Shaping a minibinder for the arginine repressor

A methionine on one of the arginine repressor's helices offers a binder a flexible, greasy side chain to settle against. Near it lie a phenylalanine, a proline-rich loop and a helix lined with charged residues. Here we follow a 90-residue helical minibinder through a series of mutants on this surface. All structures and binding effects come from a computer model, and none is measured in the lab.

The target sequence: MKNARHRAILQTIASRPVHSQEELMQHLAEQGFDVTQATVSRDIKELGLLKVALKKNGNGAASFKYVEPGASREYPSRLHRVVAEFVEQINGSVNLIVLRTPPGSAMMLASAIDQSTWPEVIGTIGGDDTVVVILSDPEKLPIVMQRFQDMKDAGL

The starting binder: DALRRAFARLFNEYNLSGRSRALRELFERLRDGESYDDIRRALRRLLRRARSRRERGAYRAFLDFLEELRRAGGSERARRIFDILYDFFN

Modelled complex:
């Protein structure tokens, strides 16, 4: 049920612009999924869907649409966008990754990392200009560091 | 730089203010192309009528961010930073 509903959501937003949770609920109902707004809201969070601003080309265009993060280079994930814009340095030691940011940006970065729900990450600590990412396994350090470095190097 | 600092301050103030509907509506208007002058006037009106320190802080942070967006002149980087903030607020 949950896996099938998530696939239906992803297929729906890939095939047509969806501008609201209510719209998504309607599409899901047409496919036989009768869900509450709370369930759809939770699904959107669990799937990490992005709200992407739409350029207006005519009257009546909606202000945003839902997209799957990372589905194309045009719509990189929230974490990718935040890392590319705000991470200045990446260092690792044993099971810790230290990310440096401009002053004041650490909490936003930590939030983006937490929302990505990477299984290798057991938690983060955000200061003013530093985020410490705590890994469950030191052997995962090179892989996770490379993910952050790839996001930083790729830019937007 | 100044744009990234203004972004960070606004992000933090918005969360502290309880995710103000008034700020979200102003983000929508700005994204839809309303002029910086009109948004600035609306923010100053909200400041005059604000009932809490947290609301005033958030409105001032938005004013600062709006000014840095204006100085950036619609650059691709300014648009990317705006889009990141918009995504967090919605």
């Amino acid at each position: 049920m949950k896996n099938a509903r998530h696939r239906a959501i992803l297929q729906t937003i890939a095939s047509r612009p969806v501008h609201s949770q209510e719209e998504l609920m309607q599409h899901l109902a047409e496919q036989g999924f009768d869900v509450t707004q709370a369930t759809v809201s939770r699904d959107i969070k669990e799937l990490g869907l992005l709200k992407v601003a739409l350029k207006k080309n005519g009257n009546g265009a909606a202000s945003f649409k839902y997209v799957e993060p990372g589905a194309s280079r045009e719509y990189p994930s929230r974490l990718h966008r935040v890392v590319a814009e705000f991470v200045e340095q990446i260092n690792g030691s044993v099971n810790l990754i230290v990310l440096r940011t401009p002053p004041g940006s650490a909490m936003m970065l930590a939030s983006a990392i937490d929302q990505s729900t990477w299984p290798e990450v057991i938690g983060t600590i955000g200061g003013d200009d530093t985020v410490v990412v705590i890994l469950s396994d030191p052997e995962k350090l090179p892989i996770v560091m490379q993910r952050f470095q790839d996001m930083k190097d790729a830019g937007l | 730089d100044a744009l990234r600092r203004a972004f960070a301050r606004l992000f933090n103030e918005y969360n502290l203010s309880g995710r103000s509907r008034a700020l979200r509506e102003l983000f929508e208007r700005l994204r839809d192309g309303e002029s910086y002058d009109d948004i600035r006037r609306a923010l100053r009106r909200l400041l005059r009528r604000a009932r809490s320190r947290r609301e005033r802080g958030a409105y001032r942070a938005f004013l600062d961010f709006l000014e840095e967006l204006r100085r950036a002149g619609g650059s691709e980087r300014a648009r990317r930073i705006f889009d990141i903030l918009y995504d967090f607020f919605n």

That methionine is the target's M108. At the start, the binder's helix 1 covers it with F7 and F11 and reaches the target's P102 to G104 loop. Helix 5 follows the target's R78, R81, V82 and E85, with binder F88 also touching M108. Each mutant is built on the best design so far, the current lead, and compared with it. Mutations always refer to the binder.

What do R4L, F7A and R31W do together? Result: a large predicted gain, and this mutant becomes the current lead. In helix 1, L4 keeps the old arginine's contact with target F86 but gives up a hydrogen bond to the E85 backbone and a salt bridge to target E88. A7 only grazes M108. In helix 2, W31 rests against target K51, which also gains a salt bridge from binder E28. The new hold on K51 may outweigh the losses, though no single mutation can be credited.

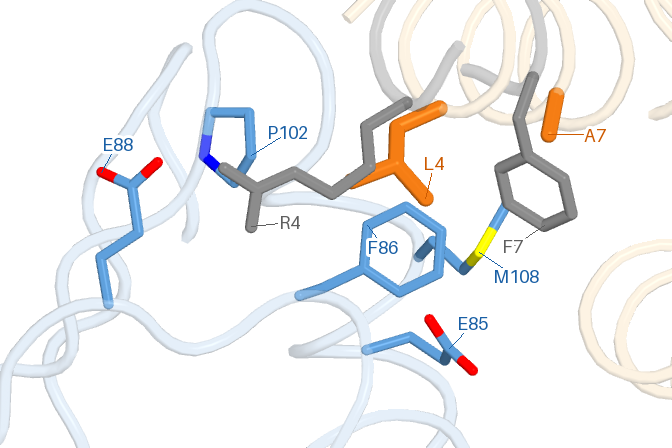
R4L and F7A near target E85, F86, E88 and M108, with old side chains in gray, new ones in orange and target residues in blue. The close-ups each come from a single predicted structure, whose polar contacts are dashed; the text goes by what most predictions agree on, which may be fewer bonds.

How do R5L and F11L fare in helix 1? Result: predicted affinity is about unchanged, and the lead stays. L11 still covers target M108, exchanging M107 for F86 and S105, while L5 only brushes P102. Binder N12 loses its hydrogen bond to the target's G104 backbone. One hydrophobic side chain seems able to stand in for another at position 11.

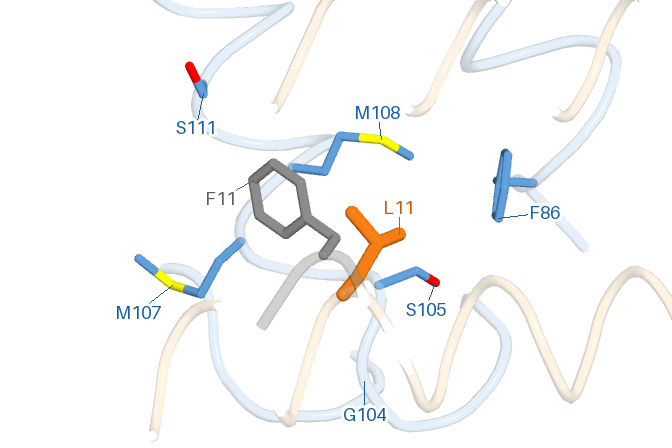
F11L among target F86, S105, M107 and M108.

What happens with R5E and F11Y at the same positions? Result: the mutant scores above the current lead and replaces it. Y11 retains the phenylalanine's packing against target M107 and M108, and its hydroxyl adds a hydrogen bond to S111. E5 lies against target P103, which the arginine hardly reached. Tyrosine plausibly suits a greasy patch with a polar rim, although E5 may share the credit.

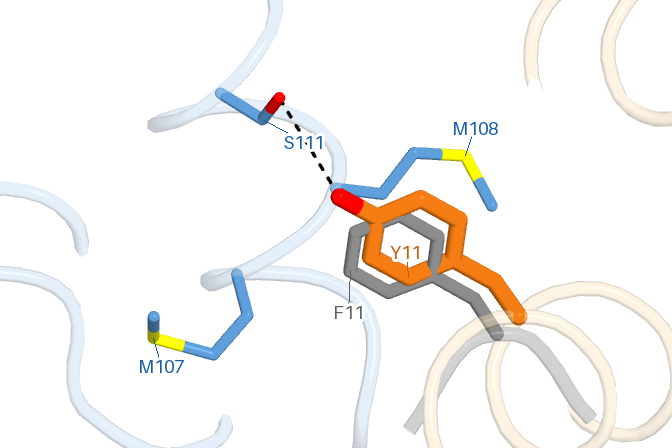
F11Y beside target M107, M108 and S111.

What about E5W, A7W and Y11I, all in helix 1? Result: predicted affinity decreases sharply, and the mutations are dropped. The model cannot place this binder with confidence, so there are no new contacts to interpret. The tyrosine's hydrogen bond to target S111 is necessarily gone, and two tryptophans may crowd the interface, but the cause remains uncertain.

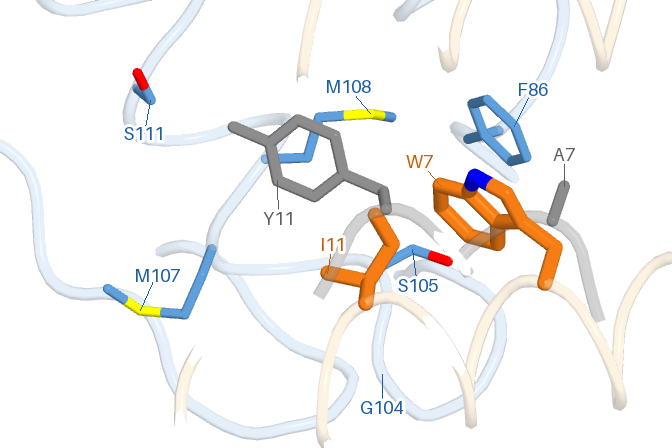
Y11I and A7W with target F86, M107, M108 and S111.

How does the binder respond to A8G and D83F? Result: the pair is predicted to boost binding and is carried forward. In helix 5, D83 scarcely met target R81, whereas F83 lies against that residue and the strand residues L50, K51 and V52. An aromatic ring can use both these hydrophobic side chains and the carbon stems of lysine and arginine. In helix 1, G8 only skims target G104, S105 and M108, where alanine pressed on S105. The ring is the more obvious explanation, but glycine may also help.

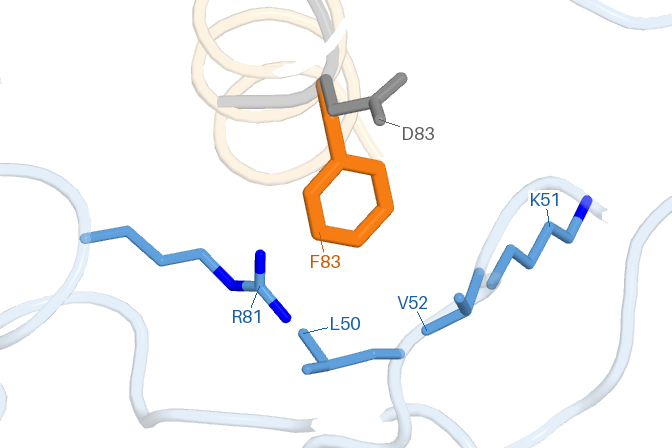
D83F with target L50, K51, V52 and R81.

What comes of L23V and R79G? Result: the mutant scores level with the current lead, which is kept. Position 23 in helix 2 makes no lasting target contact either way, and R79 in helix 5 only grazed target K56. The pose shifts, with the binder's W31 backbone gaining a hydrogen bond to target K51 and F83 losing L50. Neither original side chain appears essential.

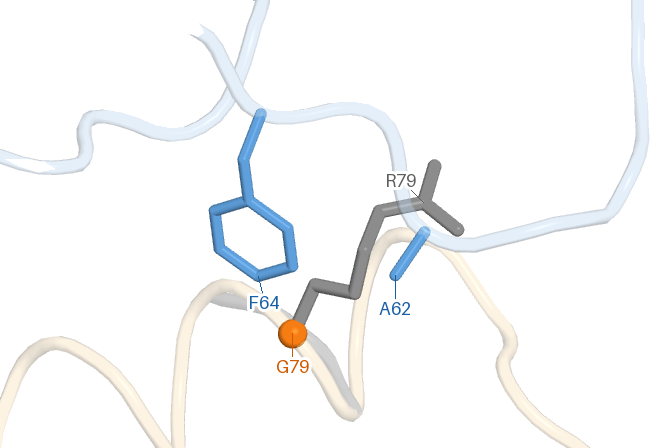
R79G near target A62 and F64, with the old binder laid onto the new pose.

What is the effect of E5D and F88L? Result: a large predicted loss, so neither is kept. In helix 5, L88 still touches target R78 and M108 but no longer reaches V82. In helix 1, the shorter D5 has only a glancing contact with target P103. Both mutations preserve the chemical class while shrinking the side chain, which suggests that reach matters at one or both positions.

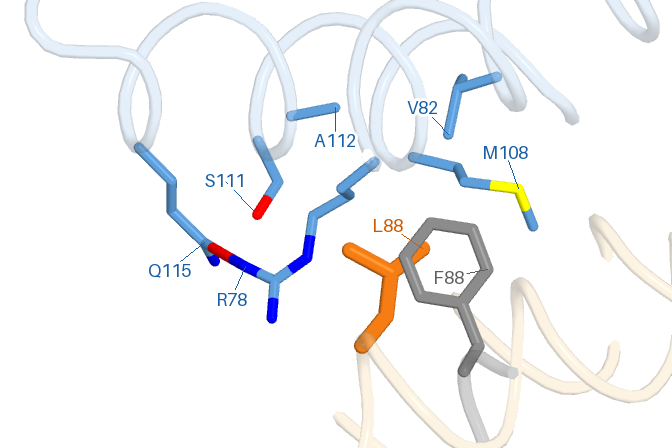
F88L among target R78, V82 and M108.

How do R80Y, I84M and Y86R play out in helix 5? Result: the mutant scores far below the current lead and is set aside. Y80 still lies against target E85 and L156 but cannot form the arginine's salt bridge to E85. R86 loses the tyrosine's contact with target K51, possibly because both are now positive. M84 keeps the isoleucine's partners, while binder F83 slips off target L50 and R81. Any of these changes could contribute.

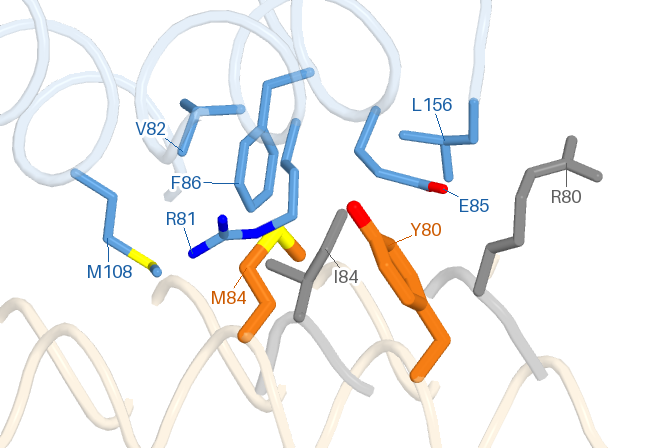
I84M and R80Y with target R81, V82, E85, F86 and L156.

What if E5D is paired with G8Q? Result: predicted affinity decreases steeply, and the lead is unchanged. Q8 hydrogen bonds to target S105 and the P103 backbone, but binder N12 loses its bond to the G104 backbone and D5 has no stable contact. A long side chain at position 8 may disturb how helix 1 sits on the loop. E5D also appears in the earlier large loss, so it is equally suspect.

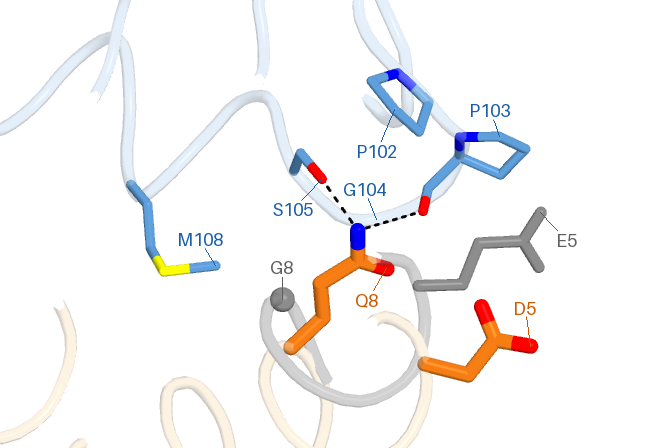
G8Q and E5D beside target P102, P103, G104 and S105.

What do G57A and G74D change? Result: essentially nothing in predicted affinity, and neither is adopted. Position 57 in helix 4 and position 74 in a binder loop have no consistent contact with the target before or after, which fits the flat outcome.

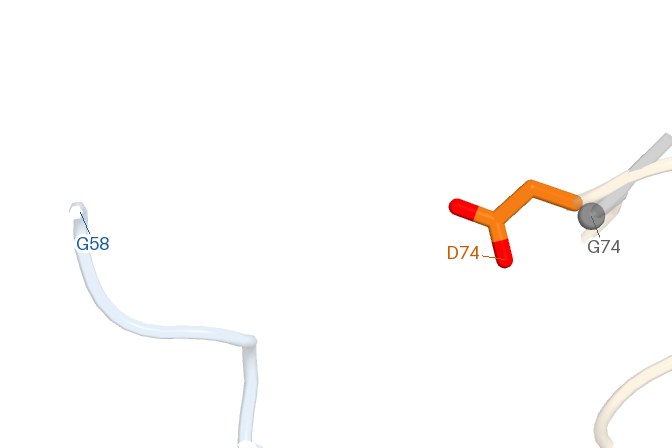
G74D near target G58.

And G74D combined with R77Q and R79G? Result: the mutant scores about the same as the current lead, which stays. In helix 5, Q77 hydrogen bonds to target E85, while G79 and the loop's D74 merely brush the target. The pose shifts, and binder R9 gains a salt bridge to target D128. These extra polar contacts bring no net benefit, perhaps because they compete with water.

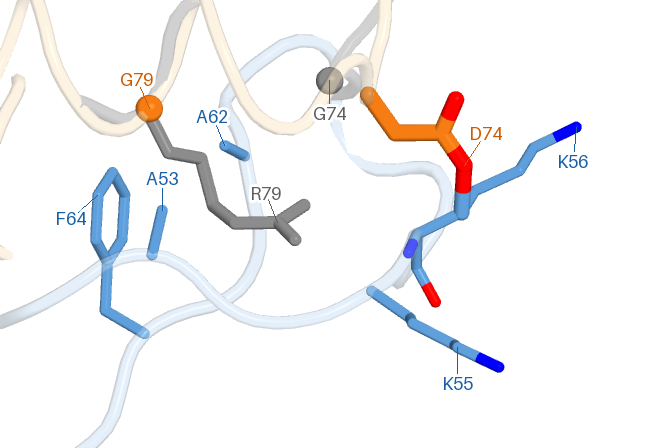
G74D and R79G near target A53, K55 and K56, with the old binder laid onto the new pose.

Where do L16A, E67R and G74D leave the design? Result: predicted affinity holds steady, so the lead does too. Position 16 in helix 1, position 67 in helix 4 and the loop position all stay clear of regular target contact. Even a charge reversal appears to be tolerated away from the interface.

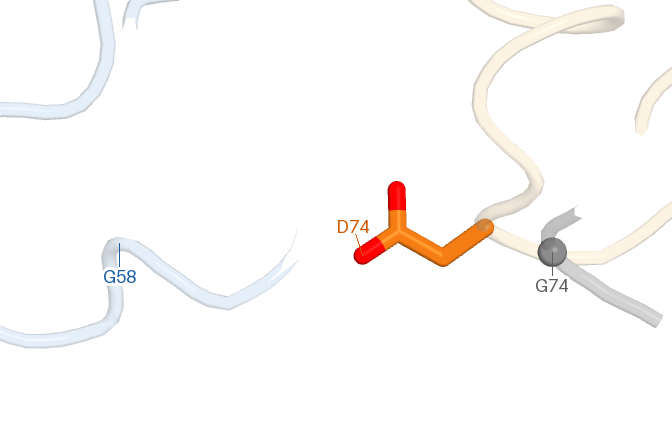
G74D with target G58.

How about G33L with F83Q? Result: the pair is predicted to diminish binding and is discarded. L33, in a binder loop, picks up contact with target A62. Q83 hydrogen bonds to the target's K51 backbone but gives up the ring's packing across L50, K51, V52 and R81. The likely lesson is that a hydrogen bond does not replace broad hydrophobic cover here, though G33L could play a part.

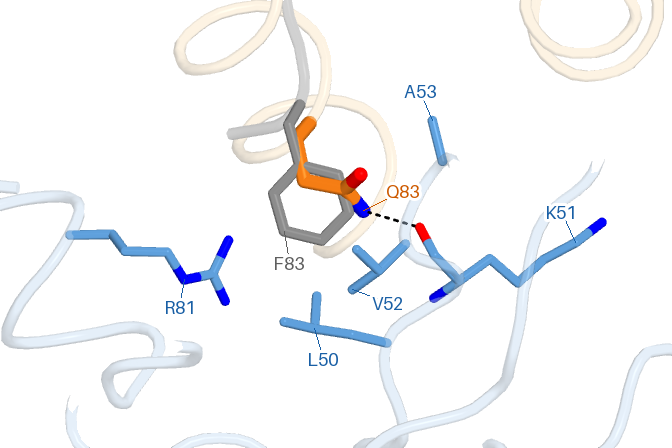
F83Q beside target L50, K51, V52 and R81.

What follows from L30Y and I84M? Result: the mutant scores below the current lead and is not kept. Position 30 in helix 2 stays off the target. M84 touches the same target residues as isoleucine, R81, V82, E85 and F86, but neighboring binder F83 loses V52 and R81. F83 also loses contacts in the other I84M mutant, so the compact, branched isoleucine may help seat the ring.

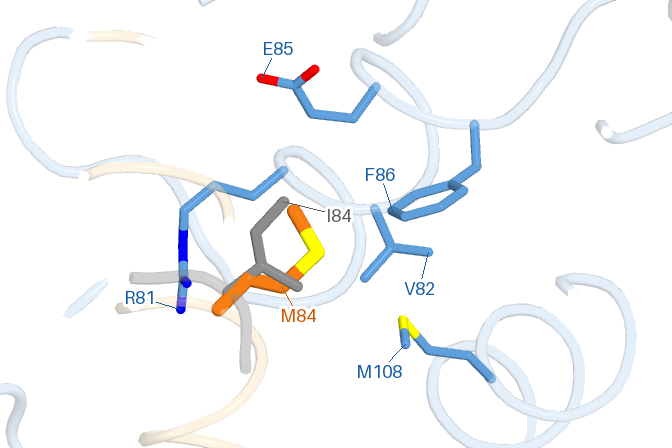
I84M against target R81, V82, E85 and F86.

What happens with G8S and W31Y? Result: a predicted loss, and the current lead stands. S8 hydrogen bonds to target S105, and Y31 to the target's K51 backbone. Meanwhile, binder E5 loses its contact with P103 and F83 loses V52. As with glutamine, a polar side chain at position 8 comes with a new hydrogen bond and lost contacts nearby, although W31Y may also be responsible.

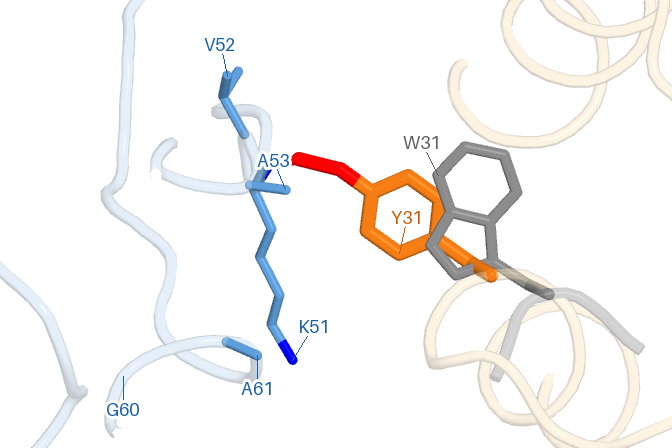
W31Y near target K51, V52 and A53.

How do Y11N and R79E compare? Result: predicted affinity decreases, and both are dropped. N11 still touches target M108 but loses M107 and the hydrogen bond to S111. E79 only grazes target K55. Since the mutants carrying R79G are neutral, the small polar residue at position 11 is the likelier cause.

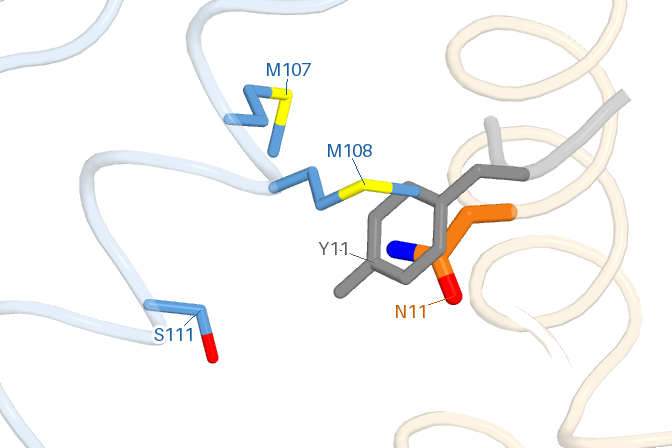
Y11N with target M107, M108 and S111.

What do E28Q, G74D and L85I do? Result: no appreciable predicted change, and the lead is retained. Q28 in helix 2 gives up the salt bridge to target K51, while I85 in helix 5 makes firmer contact with target M108. D74 only brushes a target loop. The salt bridge may be dispensable, or the added packing may offset its loss.

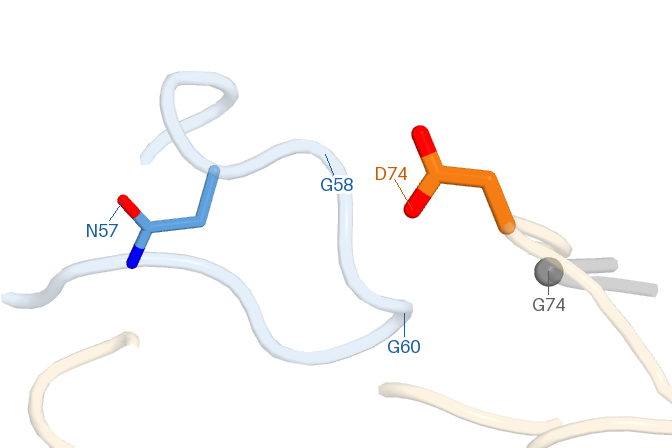
G74D near target N57, G58 and G60.

The best design overall carries R4L, R5E, F7A, A8G, F11Y, R31W and D83F. It scores far above the starting binder, and its interface is modelled with confidence.

The final binder: DALLEAAGRLYNEYNLSGRSRALRELFERLWDGESYDDIRRALRRLLRRARSRRERGAYRAFLDFLEELRRAGGSERARRIFFILYDFFN

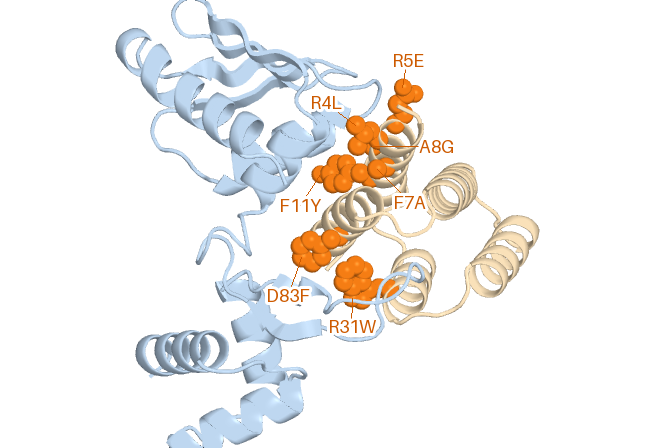
The whole final complex, with the target in pale blue, the binder in pale orange and side chains that differ from the start as orange spheres.

So what does this target want? The predictions favor hydrophobic cover around its M108, V82 and F86. On binder helix 1, that means leucine at 4 and a sizeable hydrophobic residue at 11, preferably a tyrosine that can reach target S111. Against the target's P102 to S105 stretch, the best design uses glutamate at 5, glycine at 8 and asparagine at 12.

On helix 5, the predictions favor phenylalanine at 83 across the target's L50 to V52 strand, isoleucine at 84 and phenylalanine at 88. Around these, binder R80 pairs with target E85, binder D87 with target R78, and binder Y86 and W31 sit near target K51.

They weigh against shortening the side chains at 5 and 88, putting polar residues at 8 or 83, asparagine at 11 or methionine at 84, and loading helix 1 with tryptophans. Each of these was tried alongside other mutations, so the blame is inferred. Across the series, new hydrogen bonds are not predicted to pay when they come at the cost of established packing.